Target, the uncharacterized protein MJ0742 from Methanocaldococcus jannaschii: MKNEVFFGEGMKVVKEKYPDLYDIIVKLNDTVFTGKTLDYKTQKLIAIGIVASRCDEVAIEKQMKSAMKELGITKEEIADVLRVVLLTSGMPAFTKAMKILEKL

Starting binder, a nanobody: EVQLVESGGGLVQPGGSLRLSCAASGFTSSGPLIGWFRQAPGQEREFVAWIEWSFGSTYYSDSAKGRFTISRDNAKNTVYLQMNSLKPEDTGVYFCAKKYGFLAFGEPIHSWGQGTQVTVSS

Modelled complex:
């Protein structure tokens, strides 16, 4: 098995039709998530807050699961992030994300 | 383009040790995470360990904690997995992996090596 990269469906299309743009997006993503002072765990917590504030339930679940499974992030740490989401993005974002967290 | 080449697999008795190596080439700087997954026959790949290239932070699955140690040699662009107290349950193909970051709308992106077989049996 050669070096594979996992894609969402939209990124498969971008790779096929716009390979130059795809390469830029992958490099940008890698650059952003290689933090200068904040480690990957901290950047992951930030990403959870952003997807929760957007009420993207599929992304919320995927991000919370991988954070807990691969980085040892606890439900309590995620709840602290969601407290900030409540203040800055409101009750609907908070309650949707808390419901997802409870099921994990 | 990132290329990952695993080595160091083999046959070992229960309680034994192995050291896996992953030589990485083709990336120009540290990626966020490089590490190991494994796949037992008939099972999905499962997370074993990550090391963060820049800061050296390490993360382990529950099954790896206390028995396995991930480390890196930045000068050689190589990541190691020291596996101690091996059990038959550790048998499988071990893949080196590079985790790319997260796109808000998609799944995490990984690059994979070809894998190296580890067999723990009497």
């Amino acid at each position: 098995m050669k070096n594979e990269v996992f894609f969402g469906e939209g990124m498969k299309v971008v790779k096929e039709k716009y390979p130059d743009l795809y390469d830029i997006i992958v490099k940008l993503n890698d650059t952003v998530f290689t933090g200068k002072t904040l480690d990957y765990k901290t950047q992951k917590l930030i990403a959870i807050g952003i997807v929760a504030s957007r009420c993207d339930e599929v992304a919320i679940e995927k991000q919370m699961k991988s954070a807990m499974k691969e980085l040892g992030i606890t439900k309590e740490e995620i709840a602290d992030v969601l407290r900030v989401v409540l203040l800055t993005s409101g009750m609907p974002a908070f309650t949707k994300a808390m419901k997802i967290l409870e099921k994990l | 383009e990132v290329q990952l080449v695993e080595s160091g697999g083999g046959l070992v008795q229960p309680g034994g040790s192995l050291r896996l190596s992953c030589a990485a080439s083709g990336f120009t700087s540290s990626g966020p995470l490089i590490g190991w997954f494994r796949q037992a026959p008939g099972q999905e790949r499962e997370f074993v360990a990550w090391i963060e290239w820049s800061f050296g932070s390490t993360y382990y699955s529950d099954s790896a904690k206390g028995r396995f140690t991930i480390s890196r040699d930045n000068a050689k662009n190589t990541v190691y997995l020291q596996m101690n107290s091996l059990k038959p349950e550790d048998t499988g193909v071990y893949f080196c992996a590079k985790k790319y970051g997260f796109l808000a709308f998609g799944e995490p992106i990984h690059s994979w090596g070809q894998g190296t077989q580890v067999t723990v049996s009497s």

The site is mostly helical. It includes the target's aromatic Phe33 and Tyr40, acidic Asp30 and Glu70, a loop from Thr34 to Asp39, and the N-terminal segment. Numbering is sequential along each chain, not by an antibody scheme, and all mutations are in the binder. Every structure and binding outcome here is computed rather than measured.

## Candidate 1

Problem: Binder Ser30 makes a backbone hydrogen bond to target Thr34, and Pro32 rests against target Phe33 and Tyr40. What happens with arginine in place of Ser30 and histidine in place of Pro32?

Solution: Predicted affinity falls. Arginine finds no steady partner, while histidine bonds to target Asp30 but leaves Tyr40. Binder Lys98 also loses its salt bridge to that aspartate. Either mutation could be responsible.

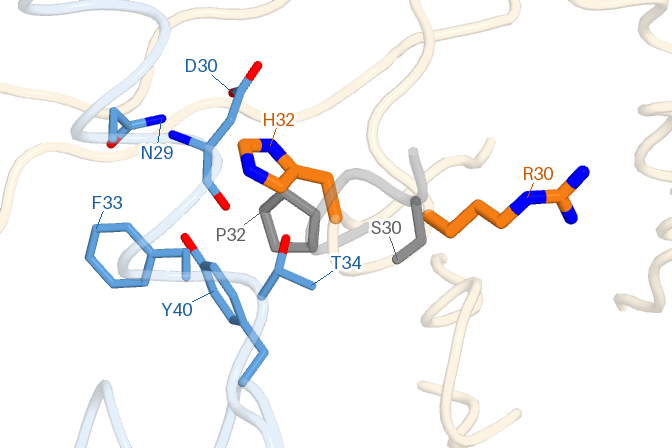
Arginine in place of Ser30 and histidine in place of Pro32 near target Asp30, Phe33 and Tyr40, with old side chains gray, new ones orange and target residues blue. These views use one predicted model apiece and draw its polar contacts as dashes; the text follows the consensus of the predictions, so the two can differ.

## Candidate 2

Problem: Binder Pro32 contacts target Phe33 and Tyr40, while Ala104 has no steady partner. What about phenylalanine in place of Pro32 and isoleucine in place of Ala104?

Solution: The pair comes out behind in the prediction. Isoleucine reaches target Ile50 and Val51, but phenylalanine only grazes Phe33. Losing proline's packing may outweigh the gain.

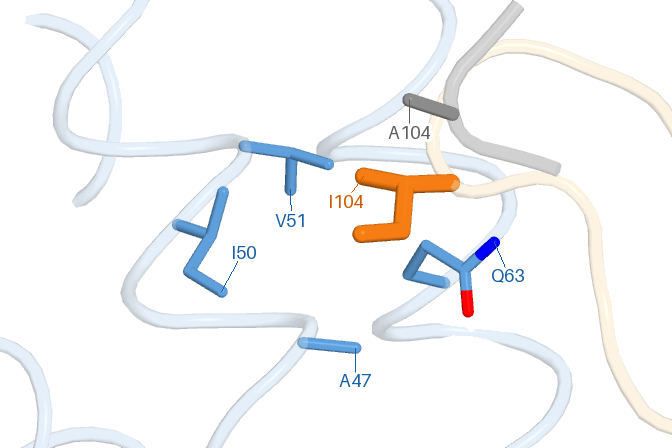
Isoleucine in place of Ala104, near target Ile50 and Val51.

## Candidate 3

Problem: Binder Trp50 lies against target Glu70 and hydrogen-bonds to it. How does lysine in place of Trp50 fare?

Solution: Predicted affinity falls sharply, and the binder cannot be placed reliably. A complementary charge apparently cannot substitute for the broad, rigid ring.

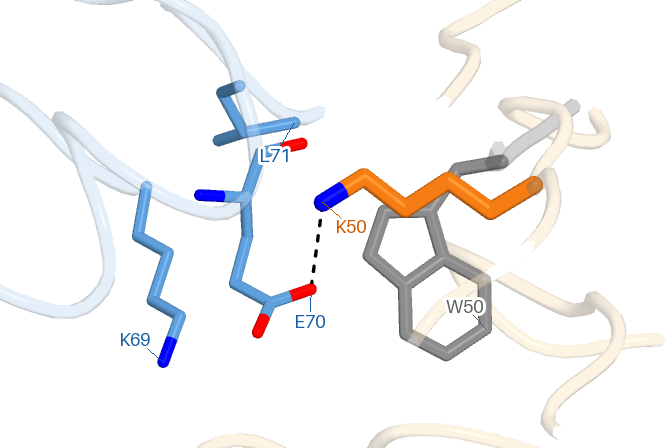
Lysine in place of Trp50, near target Glu70.

## Candidate 4

Problem: Binder Lys99 contacts target Tyr40 and forms a salt bridge with Glu70, while binder Leu103 touches target Ile25 and Asn29. What follows from histidine in place of Lys99 and phenylalanine in place of Leu103?

Solution: This is expected to be a weaker binder. Phenylalanine adds contact with target Phe7, but histidine drops the salt bridge, one possible cost.

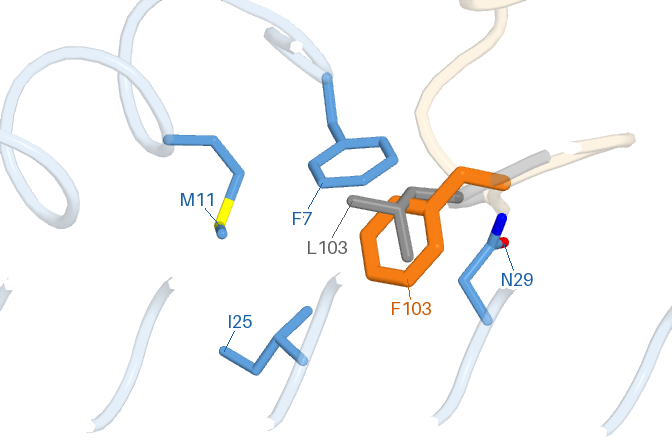
Phenylalanine in place of Leu103, near target Phe7, Ile25 and Asn29.

## Candidate 5

Problem: Binder Gly31 brushes target Asp30 and Thr34, and Ala104 lacks a stable contact. What about serine in place of Gly31 and isoleucine in place of Ala104?

Solution: Predicted affinity is about unchanged. Both new side chains only skim the target, probably adding too little to matter.

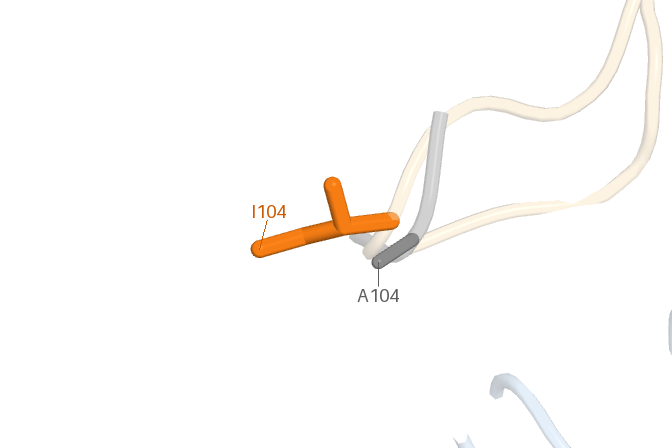
Isoleucine in place of Ala104, with no target residue close enough to draw.

## Candidate 6

Problem: Binder His110 shares a backbone hydrogen bond with target Val5. What does tyrosine in place of His110 do?

Solution: Predicted affinity rises, making this the best design so far. Tyrosine settles against target Phe6, and binder Phe102 trades target Val51 for Tyr40 and Lys44. Added aromatic packing may explain the gain.

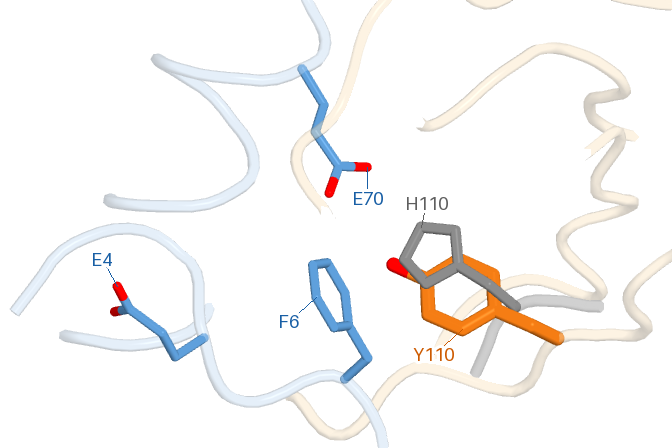
Tyrosine in place of His110, near target Phe6 and Glu70.

## Candidate 7

Problem: Binder Pro108 leans on target Phe6. How does isoleucine in place of Pro108 compare?

Solution: The prediction is roughly level, so proline stays. Isoleucine lightly touches target Phe6, Phe7 and Ser66, and gains and losses elsewhere may cancel.

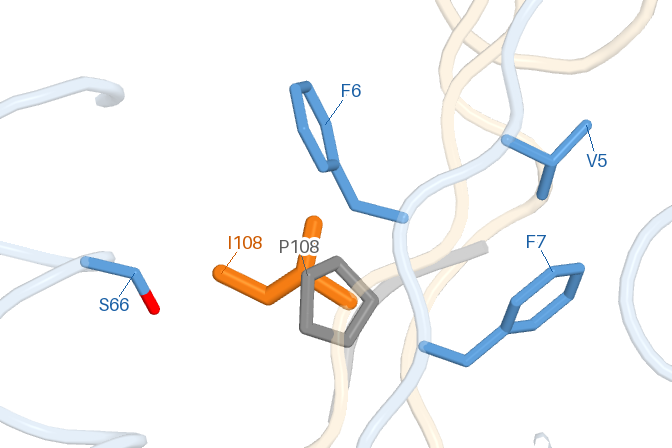
Isoleucine in place of Pro108, near target Phe6, Phe7 and Ser66.

## Candidate 8

Problem: Binder Phe55 lies along the target loop from Gly35 to Asp39, and Tyr100 contacts target Val26 and Asp30. What happens with arginine in place of Phe55 and histidine in place of Tyr100?

Solution: The pair comes out slightly ahead in the prediction, and both are kept. Arginine hydrogen-bonds to the backbone of target Gly35 and lies against Asp39, while histidine adds a hydrogen bond to target Asp30. Either donor may suit these acidic surroundings.

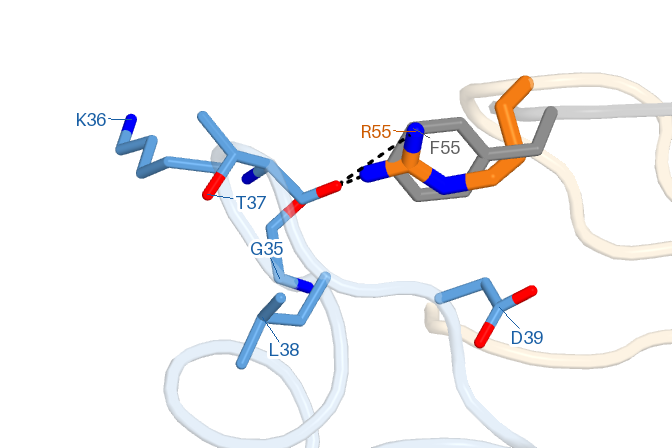
Arginine in place of Phe55, beside target Gly35 through Asp39.

## Candidate 9

Problem: Binder Pro32 now touches target Asp30, Phe33 and Tyr40, and Leu103 touches target Met11. What about arginine in place of Pro32 and glutamate in place of Leu103?

Solution: The predicted effect is negative. Arginine makes several hydrogen bonds and glutamate pairs with target Lys44, but the binder shifts and its Phe102 loses a backbone bond to target Asn29. The shift may cost more than the new bonds provide.

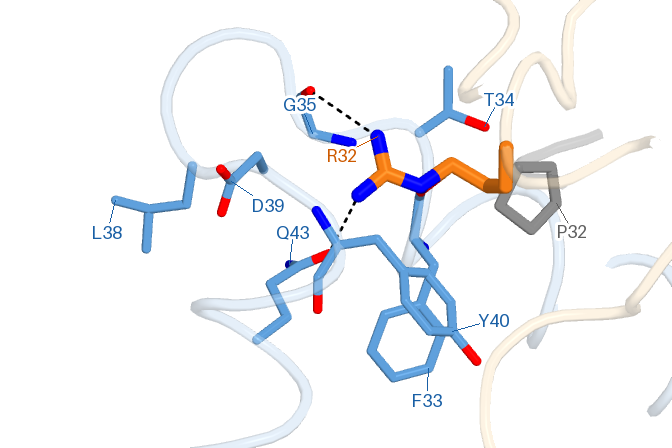
Arginine in place of Pro32, near target Phe33, Gly35, Tyr40 and Gln43.

## Candidate 10

Problem: Binder Pro32 meets target Asp30, Phe33 and Tyr40, and Arg55 engages target Gly35 and Asp39. What does glycine in place of each do?

Solution: Predicted affinity holds about steady, and neither is kept. Gly32 bonds to the backbone of target Phe33, and Gly55 grazes target Gly35. New contacts elsewhere might offset the lost packing.

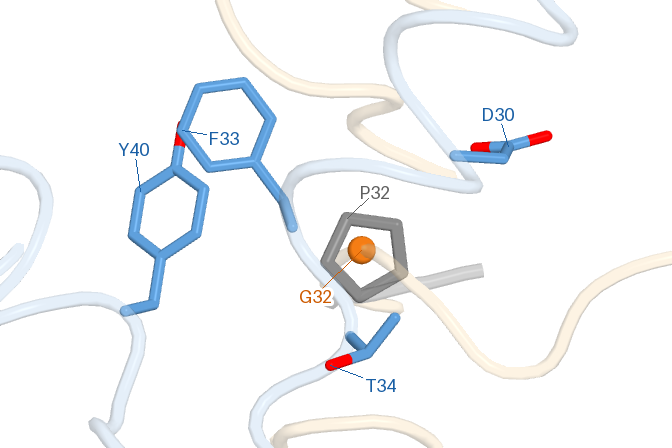
Glycine in place of Pro32, near target Asp30, Phe33 and Tyr40.

## Candidate 11

Problem: Binder Glu52 bonds to the backbone of target Tyr40, close to Asp39, and binder Lys99 pairs with target Glu70, close to Lys44. What about aspartate in place of Glu52 and asparagine in place of Lys99?

Solution: The predicted effect is about neutral, and neither is kept. Both shorter side chains scarcely reach the target. Relief from like-charge repulsion may balance the lost bonds.

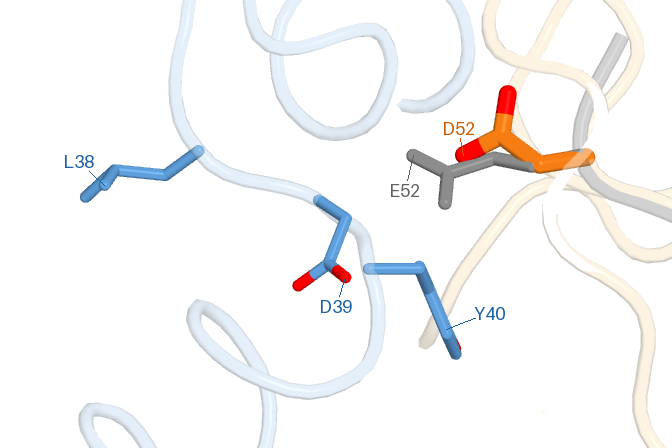
Aspartate in place of Glu52, near target Asp39 and Tyr40.

## Candidate 12

Problem: Binder Pro32 still contacts target Asp30, Phe33 and Tyr40. What does glycine in place of Pro32 do alone?

Solution: It is predicted to weaken binding. Glycine again bonds to the backbone of target Phe33, but proline's packing and rigidity are probably missed. The contacts do not explain why candidate 10 tolerates this loss.

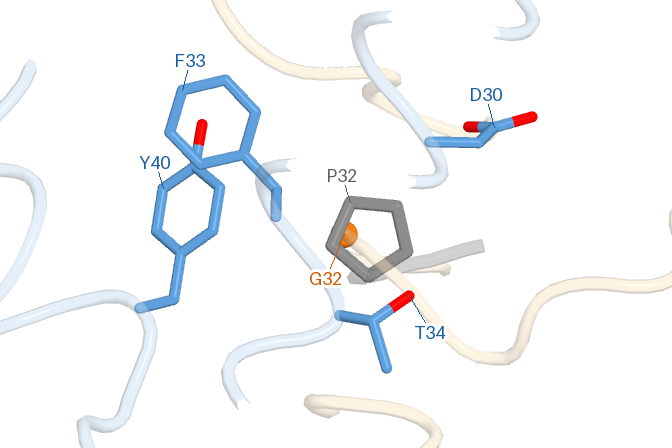
Glycine in place of Pro32, beside target Phe33 and Tyr40.

## Candidate 13

Problem: Given those same proline contacts, how does methionine in place of Pro32 fare?

Solution: It comes out far behind in the prediction. Methionine only brushes target Thr34, and binder Glu52 and Arg55 lose contacts too. This spot seems to favor a compact ring over a long, flexible chain.

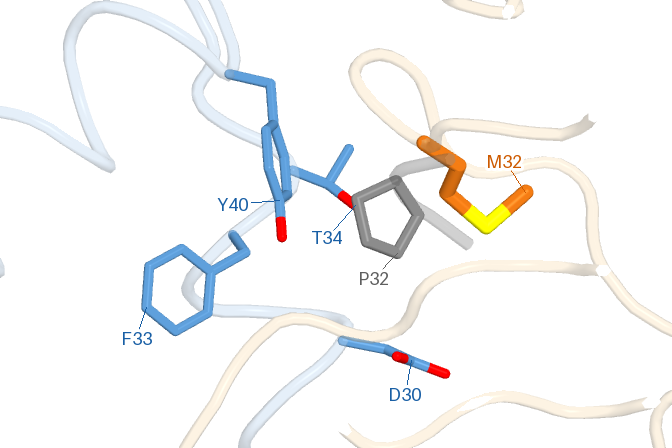
Methionine in place of Pro32, near target Phe33, Thr34 and Tyr40.

## Candidate 14

Problem: Binder Tyr59 spans target Lys41 and Leu71. What happens with leucine in place of Tyr59?

Solution: A much weaker binder is expected. Leucine reaches only target Lys41, and binder Trp50 loses its hold on target Glu70. The ring at 59 may both bridge the surface and brace the tryptophan.

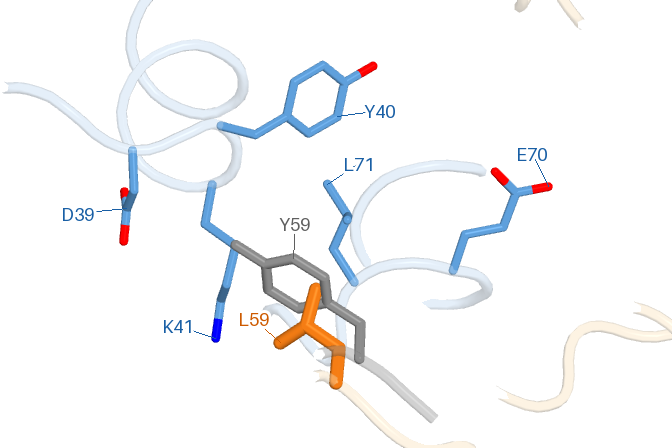
Leucine in place of Tyr59, near target Lys41, Glu70 and Leu71.

## Candidate 15

Problem: Binder Phe105 skims target Asp56, Ala59 and Lys62. What does aspartate in place of Phe105 do?

Solution: It is predicted to strengthen binding and joins the best design so far. Aspartate only grazes target Ala59 and Lys62, so direct contacts explain little. Exchanging a poorly buried ring for a negative charge near lysine may help.

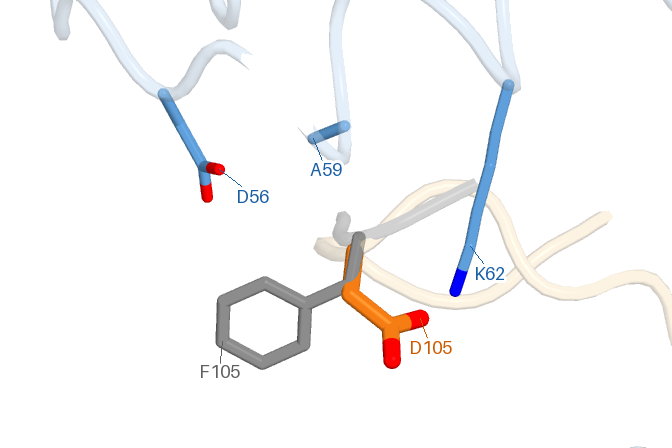
Aspartate in place of Phe105, near target Asp56, Ala59 and Lys62.

## Candidate 16

Problem: Binder Leu103 touches target Met11, and Ile109 touches target Asn29. What about tryptophan in place of Leu103 and alanine in place of Ile109?

Solution: Predicted affinity falls. The binder shifts, with tryptophan against target Lys62, Gln63 and Ser66, and alanine at target Phe6 and Phe7. Binder Phe102 leaves target Tyr40 and Lys44, a plausible cause.

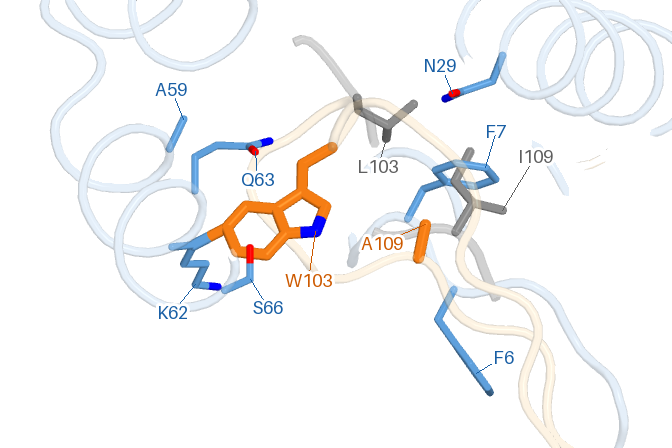
Tryptophan in place of Leu103 and alanine in place of Ile109, near target Phe6, Phe7, Lys62 and Gln63.

## Candidate 17

Problem: Binder Tyr59 rests on target Lys41 and Leu71. How does phenylalanine in place of Tyr59 compare?

Solution: Predicted affinity hardly moves, and tyrosine stays. Phenylalanine keeps both contacts, suggesting that the ring matters more than the hydroxyl.

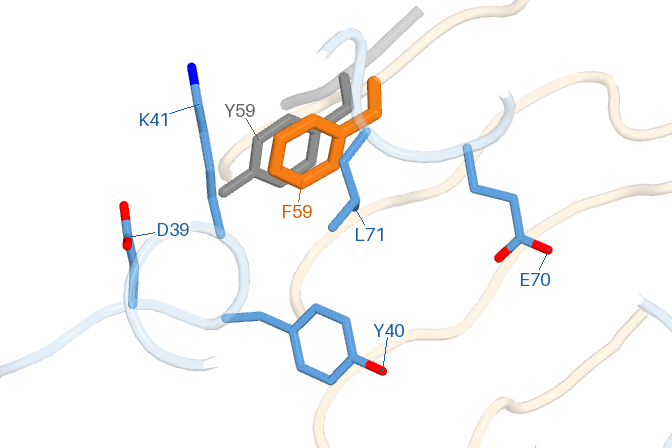
Phenylalanine in place of Tyr59, near target Lys41 and Leu71.

## The final design

Candidate 15 is the best overall: EVQLVESGGGLVQPGGSLRLSCAASGFTSSGPLIGWFRQAPGQEREFVAWIEWSRGSTYYSDSAKGRFTISRDNAKNTVYLQMNSLKPEDTGVYFCAKKHGFLADGEPIYSWGQGTQVTVSS

It carries Arg55, His100, Asp105 and Tyr110 and comes out far ahead of the start in the prediction, with moderate confidence in the modelled interface.

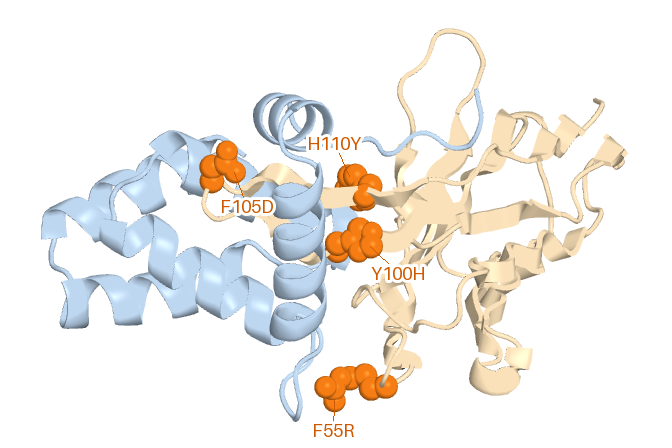
The final complex, with the target pale blue, the binder pale orange and side chains that differ from the start as orange spheres.

The predictions favor a binder with compact Pro32 against target Phe33 and Tyr40, tryptophan at 50 against target Glu70, and an aromatic ring at 59 across target Lys41 and Leu71. Binder Phe102 also sits centrally, though no mutation tests it.

They also favor aspartate at the lightly engaged position 105 and tyrosine at 110, which hydrogen-bonds to target Glu70 in the final model. Arginine at 55 and histidine at 100 bring a slight predicted gain as a pair.

The predictions argue against lysine at 50, leucine at 59 and replacing Pro32. Replacing Leu103 also looks risky, although it is only tested alongside other mutations. New contacts seem to be a poor trade when they shift the binder away from its existing packing.